Target, an SCP2 domain-containing protein from an unclassified Chloroflexota bacterium: MPYFRDTAHFYETVGALMDRAKNDPHVGPKIAKSGLIIQFQYHKPEAVTTINAKDKPSQPGTFLDIIHGPTALKPDIEMSMEADTANLFWNKKINLAAAIAKGQIKIKGSLPKVLALLPAIEPLYTQYRALLKEKGYEDLIVK

Starting nanobody, numbered sequentially rather than by an antibody scheme: QVQLQESGGGLVQPGGSLRLSCAASGTGSLSSYVGWYRQAPGKERELVASIFSSGLTFYAESVEGRFTISRDNVKNTLYLQMNSLKPEDTAMYYCRDIFDFSWGQGTQVTVSS

A model of the two together, with the target as the first chain:
């Protein structure tokens, strides 16, 4: 069974985790330092989320912008995957490099730059589980 | 992988219309996320319009209200209806399967008197 009912469900979970990262004082600055525009393209269900760490943030008190849905921004890095793969990743069930090597996650752009961000996002794994519990989506927690 | 071929480009006067088609061939199908890009001489490719398999659309500000993207999942074809064309719409237009990172070869659109 797919983890996500629809695009709204995906944005309320994985999308909301990204929304928290934009003003997280430990994660936000490290992603902002990358200076990258990174677009994540999902299917089953369809969704698109774009991190803009290249331009000045549009909101006070944030380190970067998060855009859900299609956008005219030109990404430096694009990553494509099934939505279920993203849930497994945030449950720490997927090694990013291995998933790319197997074709589970497709990438256009600099793989070394993406891999360099993995230490920066480490705090988000715990925050994802907490977010799922807060919103009543414990069925997305994978042990 | 899907193979993509654009058609329908040409020369048109300002204010005119063209309809672009993008046929997917082989054993592959268009993915759930496809779109049209364009590239003017000396410029980078830019997203013009995109569409999900659900029918949800996106348009660049410069073309909104004038262009309409659509897809036919049975014929495995992506379309771009271009109305009220302006000289600044002159470009090579590319079909893209965005999820699959696949590009067509392009079709030239020239808007001039």

The site covers several target strands and the loops containing Glu46 and Pro70 to Lys74. CDR1 and CDR2 of the nanobody lie against target Glu46, Val48 and Pro70 to Ala72, while CDR3 meets the strands carrying His43, Ser80 and Lys106. Binder Glu44, Arg96 and Asp100 form salt bridges with target Lys74, Glu78 and Lys106, respectively. All structures and all effects on binding are computed, not measured. Each mutant is built on and compared with the current lead, initially the starting nanobody.

The first mutant, F99K, replaces a CDR3 ring that packs against target His43, Ser80 and Met81, in a residue that also makes a backbone hydrogen bond to Ser80. Predicted affinity decreases sharply, and no reliable complex is obtained. A long, positively charged side chain may be poorly suited to a spot so near target Lys106.

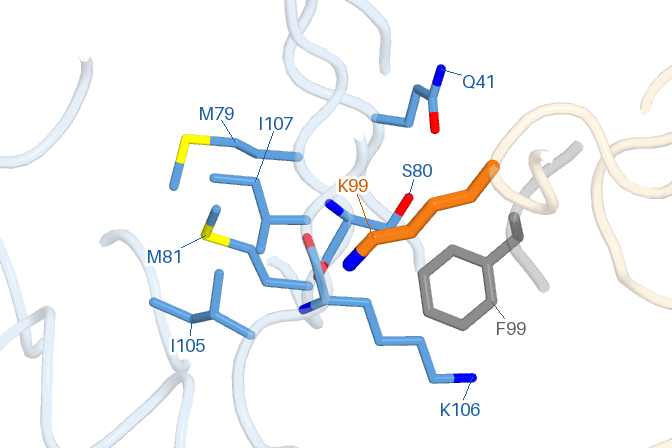
F99K overlaid on the lead's pose near target Ser80, Met81 and Lys106, with the old side chain gray, the new one orange and target residues blue. These views use one predicted model apiece and draw its polar contacts as dashes; a bond that most other predictions lack is treated as absent in the text.

F58V+F101R alters two aromatic residues. Phe58 in CDR2 rests on target Pro70, Thr71 and Ala72, and Phe101 in CDR3 lies against Glu78, Ser80, Lys106, Ile107 and Lys108. The mutant is expected to be a much weaker binder, and its placement is uncertain. Valine offers less packing surface and arginine brings positive charge toward the target lysines, but their effects cannot be separated here.

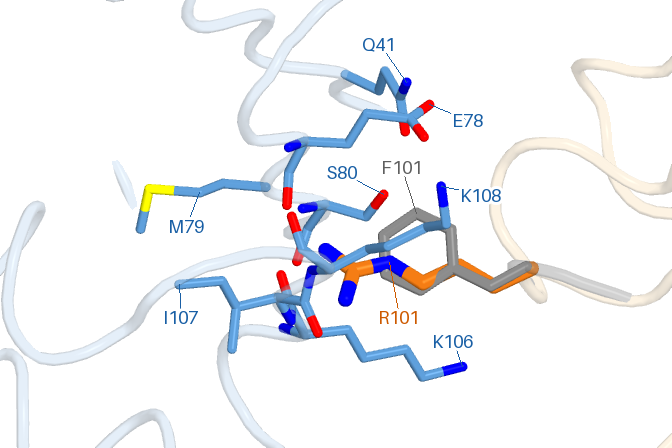
F101R overlaid on the lead's pose, with target Glu78, Lys106 and Lys108.

F52N+F99N puts small amides in place of Phe99 and of CDR2 Phe52, which contacts target Glu46, Val48 and Pro70. The pair is predicted to be severely damaging, leaving no dependable binding mode. Asparagine is a plausible mismatch for the nonpolar Val48 and Pro70, although either substitution could be responsible.

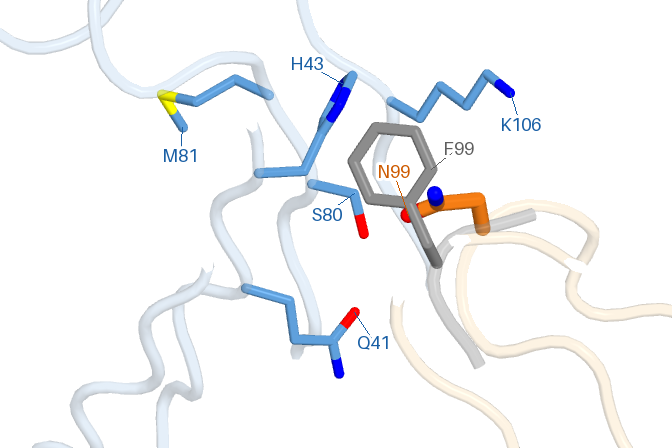
F99N superimposed on the lead's pose, near target His43, Ser80 and Met81.

F99M+F101Y changes both CDR3 phenylalanines, which flank target Ser80. This mutant comes out far behind in the prediction and cannot be positioned with confidence. Both replacements keep much of the original hydrophobic character, suggesting that this alone is not enough at one or both positions.

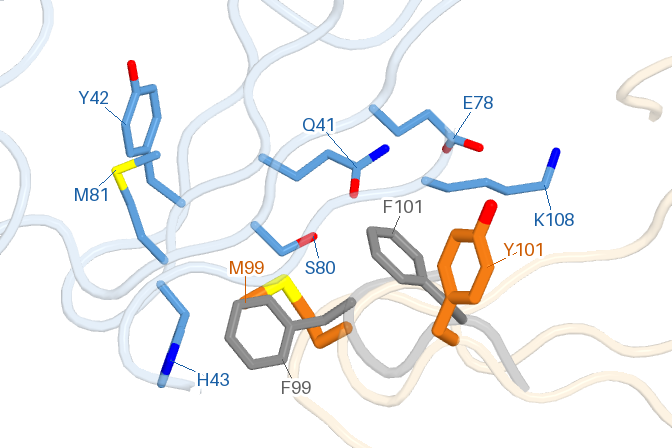
F99M+F101Y overlaid on the lead's pose, with target His43, Glu78, Ser80 and Lys108.

F101I exchanges the ring lying between target Glu78 and Lys108 for a branched aliphatic group. It is predicted to bind much worse, and no trustworthy contacts can be assigned. A flat ring probably covers the strand surface and the hydrocarbon stems of the lysines in a way that isoleucine cannot.

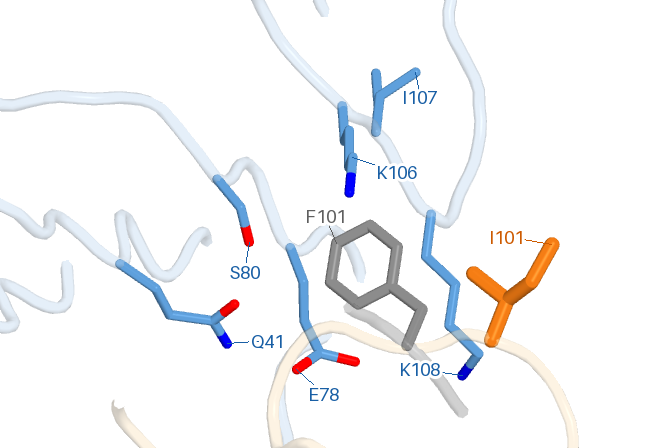
F101I superimposed on the lead's pose, beside target Lys106, Ile107 and Lys108.

In CDR2, S54Y replaces a serine that hydrogen bonds to target Glu46. Predicted affinity falls steeply, and the complex is poorly defined. Tyrosine also has a hydroxyl, but holds it much farther from the backbone, so it may lose the bond while crowding the Glu46 loop.

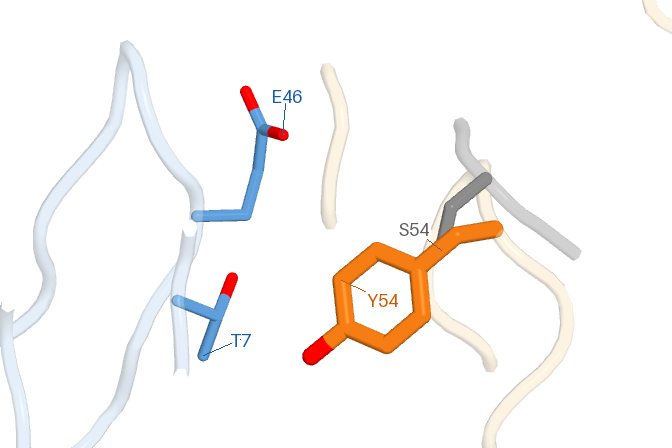
S54Y with target Thr7 and Glu46.

F101Q places a flexible amide where the ring packs against target Glu78, Ser80 and Lys106 to Lys108. The substitution is predicted to be highly damaging, with no convincing docked arrangement. Although these neighbors are mostly polar, hydrogen-bonding capacity apparently does not make up for lost ring packing.

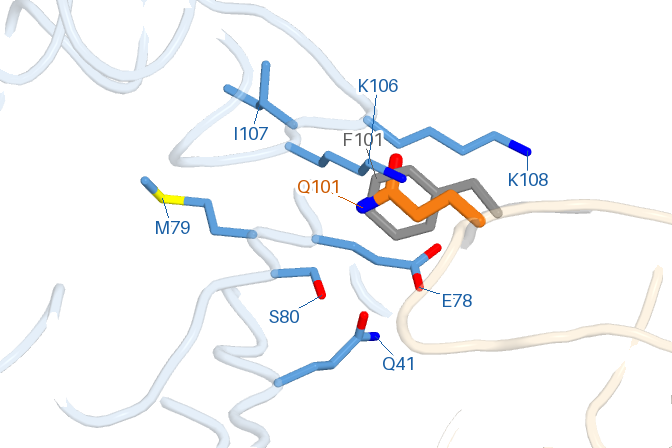
F101Q among target Glu78, Ser80, Lys106 and Lys108.

Y33D targets the CDR1 tyrosine that rests on target Val48 and Pro70. The mutant falls far behind in the prediction and has no settled orientation. Aspartate probably leaves this hydrophobic patch uncovered, and it introduces a charge that is costly to bury.

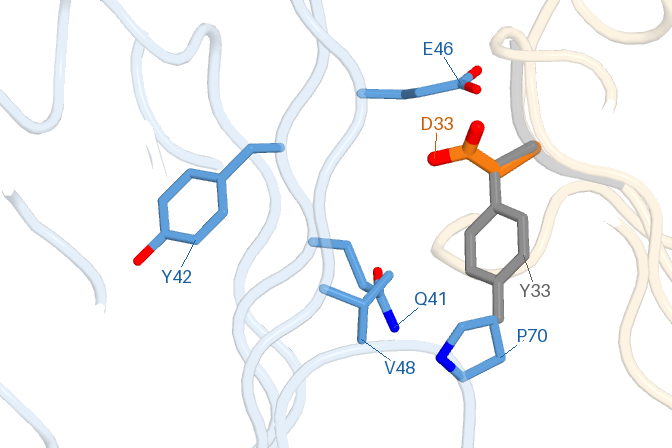
Y33D overlaid on the lead's pose, near target Glu46, Val48 and Pro70.

S32R enlarges the neighboring CDR1 residue, which only grazes target His43 and Glu46. A much weaker binder is expected, and the model offers no reliable interface. The nearby glutamate might seem a natural partner for arginine, and the slight original contacts do not explain the loss. Positive charge close to target His43 and Lys44 is one possible cause.

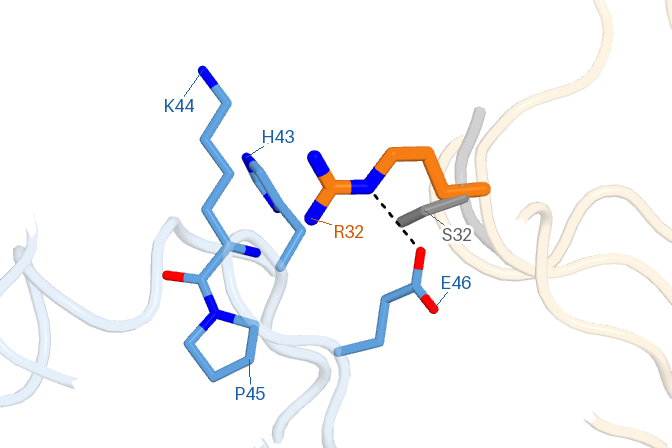
S32R beside target His43, Lys44, Pro45 and Glu46.

F101Y, now on its own, adds just a hydroxyl to the ring that contacts target Glu78, Ser80 and Lys106 to Lys108. Predicted affinity drops sharply, again without a credible complex. The hydroxyl may lack room or a hydrogen-bond partner. This substitution could account for the F99M+F101Y result by itself, so the effect of Met99 remains unknown.

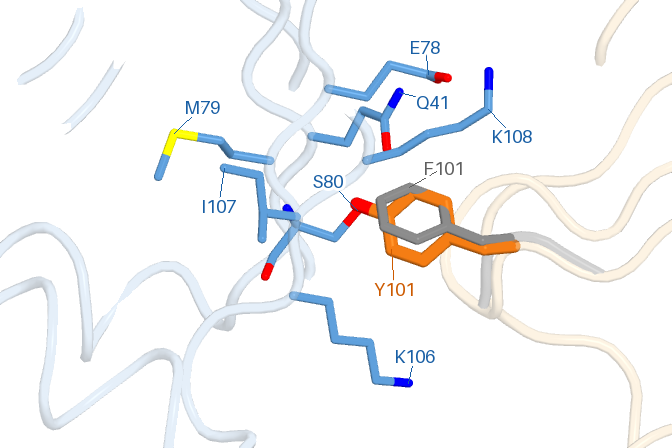
F101Y overlaid on the lead's pose, with target Glu78, Met79, Ser80 and Lys108.

F58V alone shortens the side chain that covers target Pro70, Thr71 and Ala72. It is predicted to bind far worse, and its position on the target is unresolved. Aromatic rings pack well against proline, and valine is likely too small to span this loop.

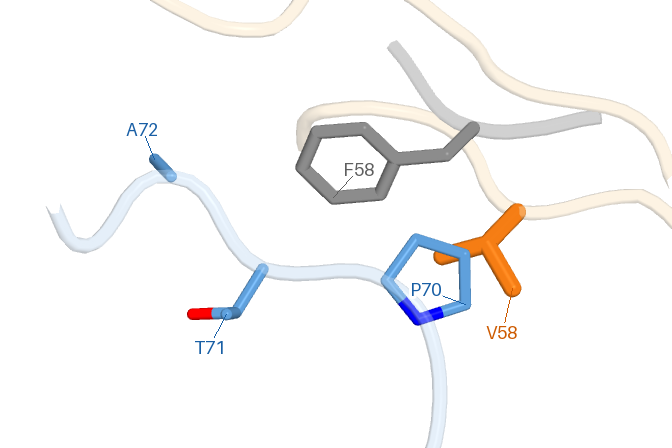
F58V facing target Pro70, Thr71 and Ala72.

F58R+I98F replaces the same ring and enlarges CDR3 Ile98, which makes only marginal contact with target Gln41, Glu78 and Ser80. The combination is predicted to be very damaging and yields no dependable structure of the complex. Arginine may suit the uncharged Pro70 to Ala72 stretch poorly, but crowding by Phe98 cannot be excluded.

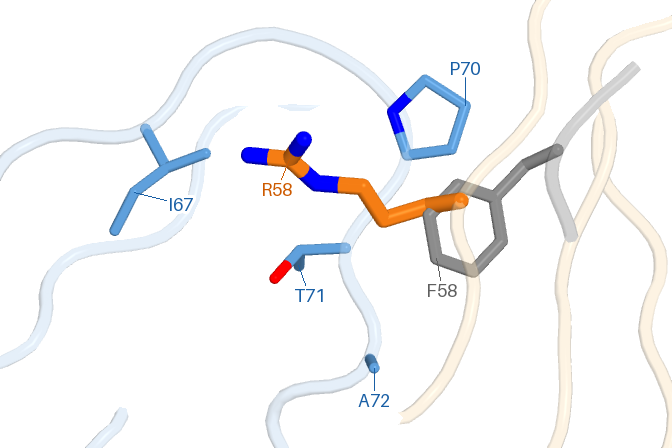
F58R with target Ile67, Pro70, Thr71 and Ala72.

F52W enlarges the CDR2 ring that touches target Glu46, Val48 and Pro70. The substitution is predicted to be tolerated, with essentially no change, and the current lead is retained. Trp52 still packs against Glu46 and Val48 but trades Pro70 for Ala47. The contact gained may simply offset the one lost.

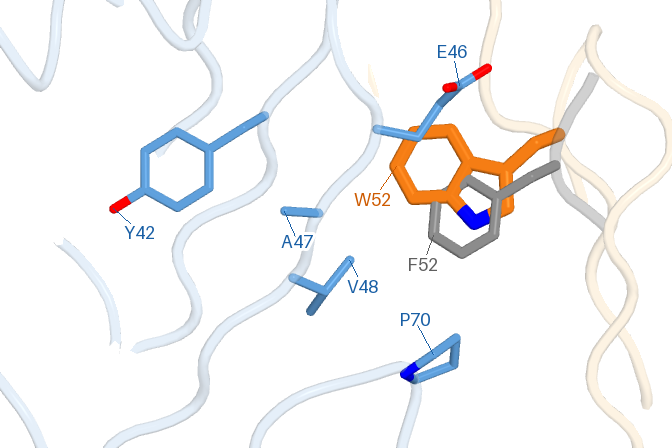
F52W with target Glu46, Ala47, Val48 and Pro70.

F99S puts a small polar residue in place of the ring that contacts target His43, Ser80 and Met81. Predicted affinity increases, and this mutant becomes the current lead. Ser99 gives up the packing but keeps the backbone hydrogen bond to Ser80, so the contacts alone do not explain the gain. A compact side chain may let CDR3 settle against the strands more easily than phenylalanine or lysine does.

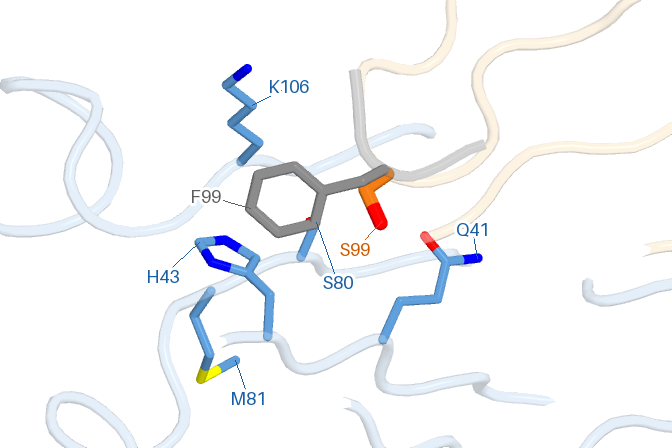
F99S near target Gln41, His43, Ser80 and Met81.

S53R, added to the F99S lead, changes a CDR2 serine that hydrogen bonds to target Glu46 through both backbone and side chain. The substitution is predicted to be advantageous and is carried forward. Arg53 keeps only the backbone bond and forms no salt bridge in the model. Longer-range attraction to the glutamate could contribute, though no new contact accounts for the improvement.

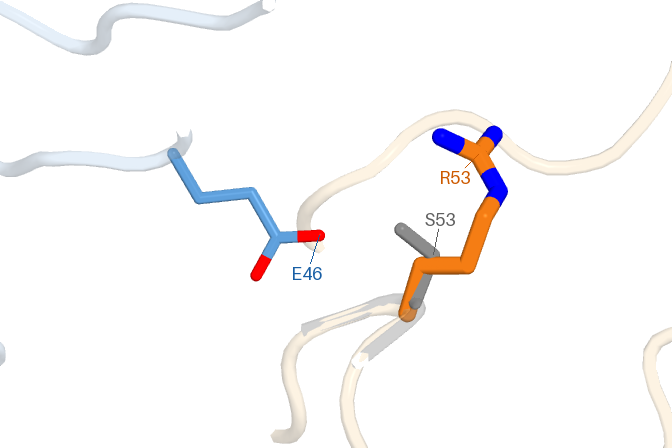
S53R next to target Glu46.

Y33R+F58S, made on the S53R+F99S lead, removes two rings that share target Pro70: Tyr33 also touches Val48, and Phe58 also touches Thr71 and Ala72. The mutant is predicted to bind much worse and cannot be placed reliably. Neither substitution is isolated, but the result agrees with Y33D and F58V in suggesting that this surface needs aromatic cover.

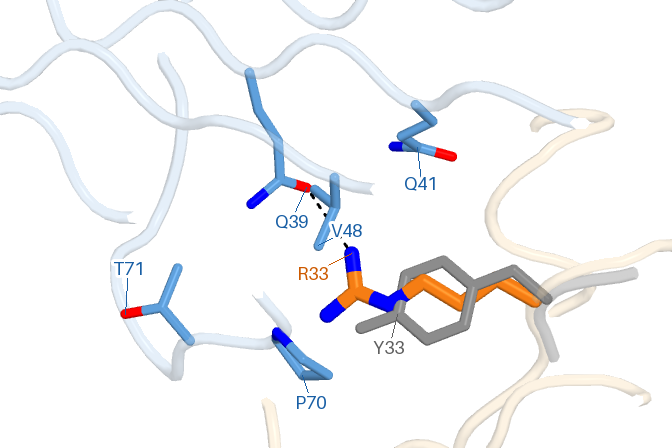
Y33R with target Gln39, Gln41, Val48 and Pro70.

S32F+F58W is also built on the S53R+F99S lead, where Ser32 packs against target Glu46 and Phe58 lies on Pro70 to Ala72. It comes out far ahead in the prediction and becomes the current lead. Phe32 now packs against target Gln41, Tyr42 and His43, while Trp58 keeps the loop contacts and adds a hydrogen bond to the Pro70 backbone. Elsewhere, binder Tyr33 reaches target Gln41, and Ser54 and Ser99 gain backbone hydrogen bonds to Glu46 and Lys106, respectively. Binder Phe101 loses contact with Met79 and Ser80. An uncharged ring at position 32 and the larger indole with its NH donor at 58 could both help, but neither is tested alone.

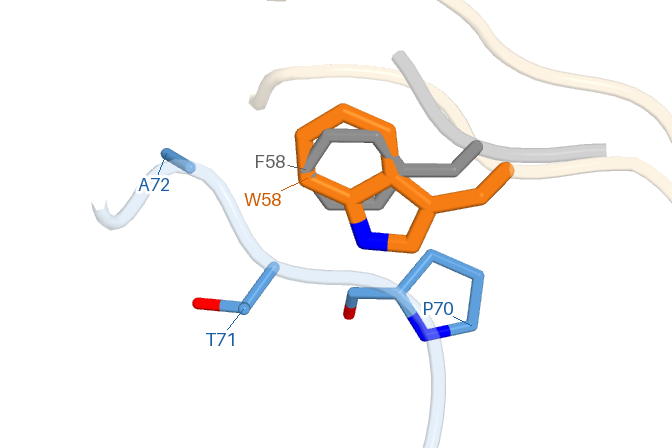
F58W against target Pro70, Thr71 and Ala72.

The best design overall is S32F+S53R+F58W+F99S, which has a confidently modelled interface and is expected to be a much stronger binder than the starting nanobody: QVQLQESGGGLVQPGGSLRLSCAASGTGSLSFYVGWYRQAPGKERELVASIFRSGLTWYAESVEGRFTISRDNVKNTLYLQMNSLKPEDTAMYYCRDISDFSWGQGTQVTVSS

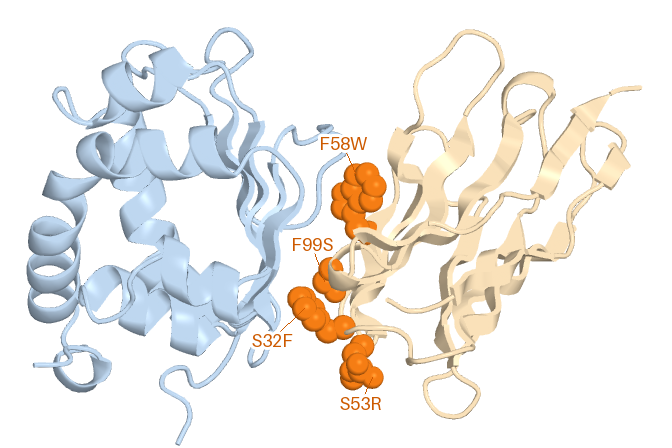
The whole final complex, with the target pale blue, the binder pale orange and the side chains that differ from the start shown as orange spheres.

For this target, the predictions favor aromatic cover of Val48 and the Pro70 loop, supplied by binder Tyr33, phenylalanine or tryptophan at 52, and a large ring at 58. The best result pairs Trp58 with Phe32, which reaches the target strand from Gln41 to His43. Around target Glu46, they favor arginine at binder position 53 and a small hydrogen-bonding serine at 54. In CDR3, they favor serine at 99 and specifically phenylalanine at 101, against target Glu78 and Lys106 to Lys108. The salt bridges from binder Glu44, Arg96 and Asp100 persist, although their importance is untested. The predictions argue against small or charged replacements for the rings at 33 and 58, against arginine at 32, tyrosine at 54 and lysine at 99, and against replacing Phe101 even with tyrosine.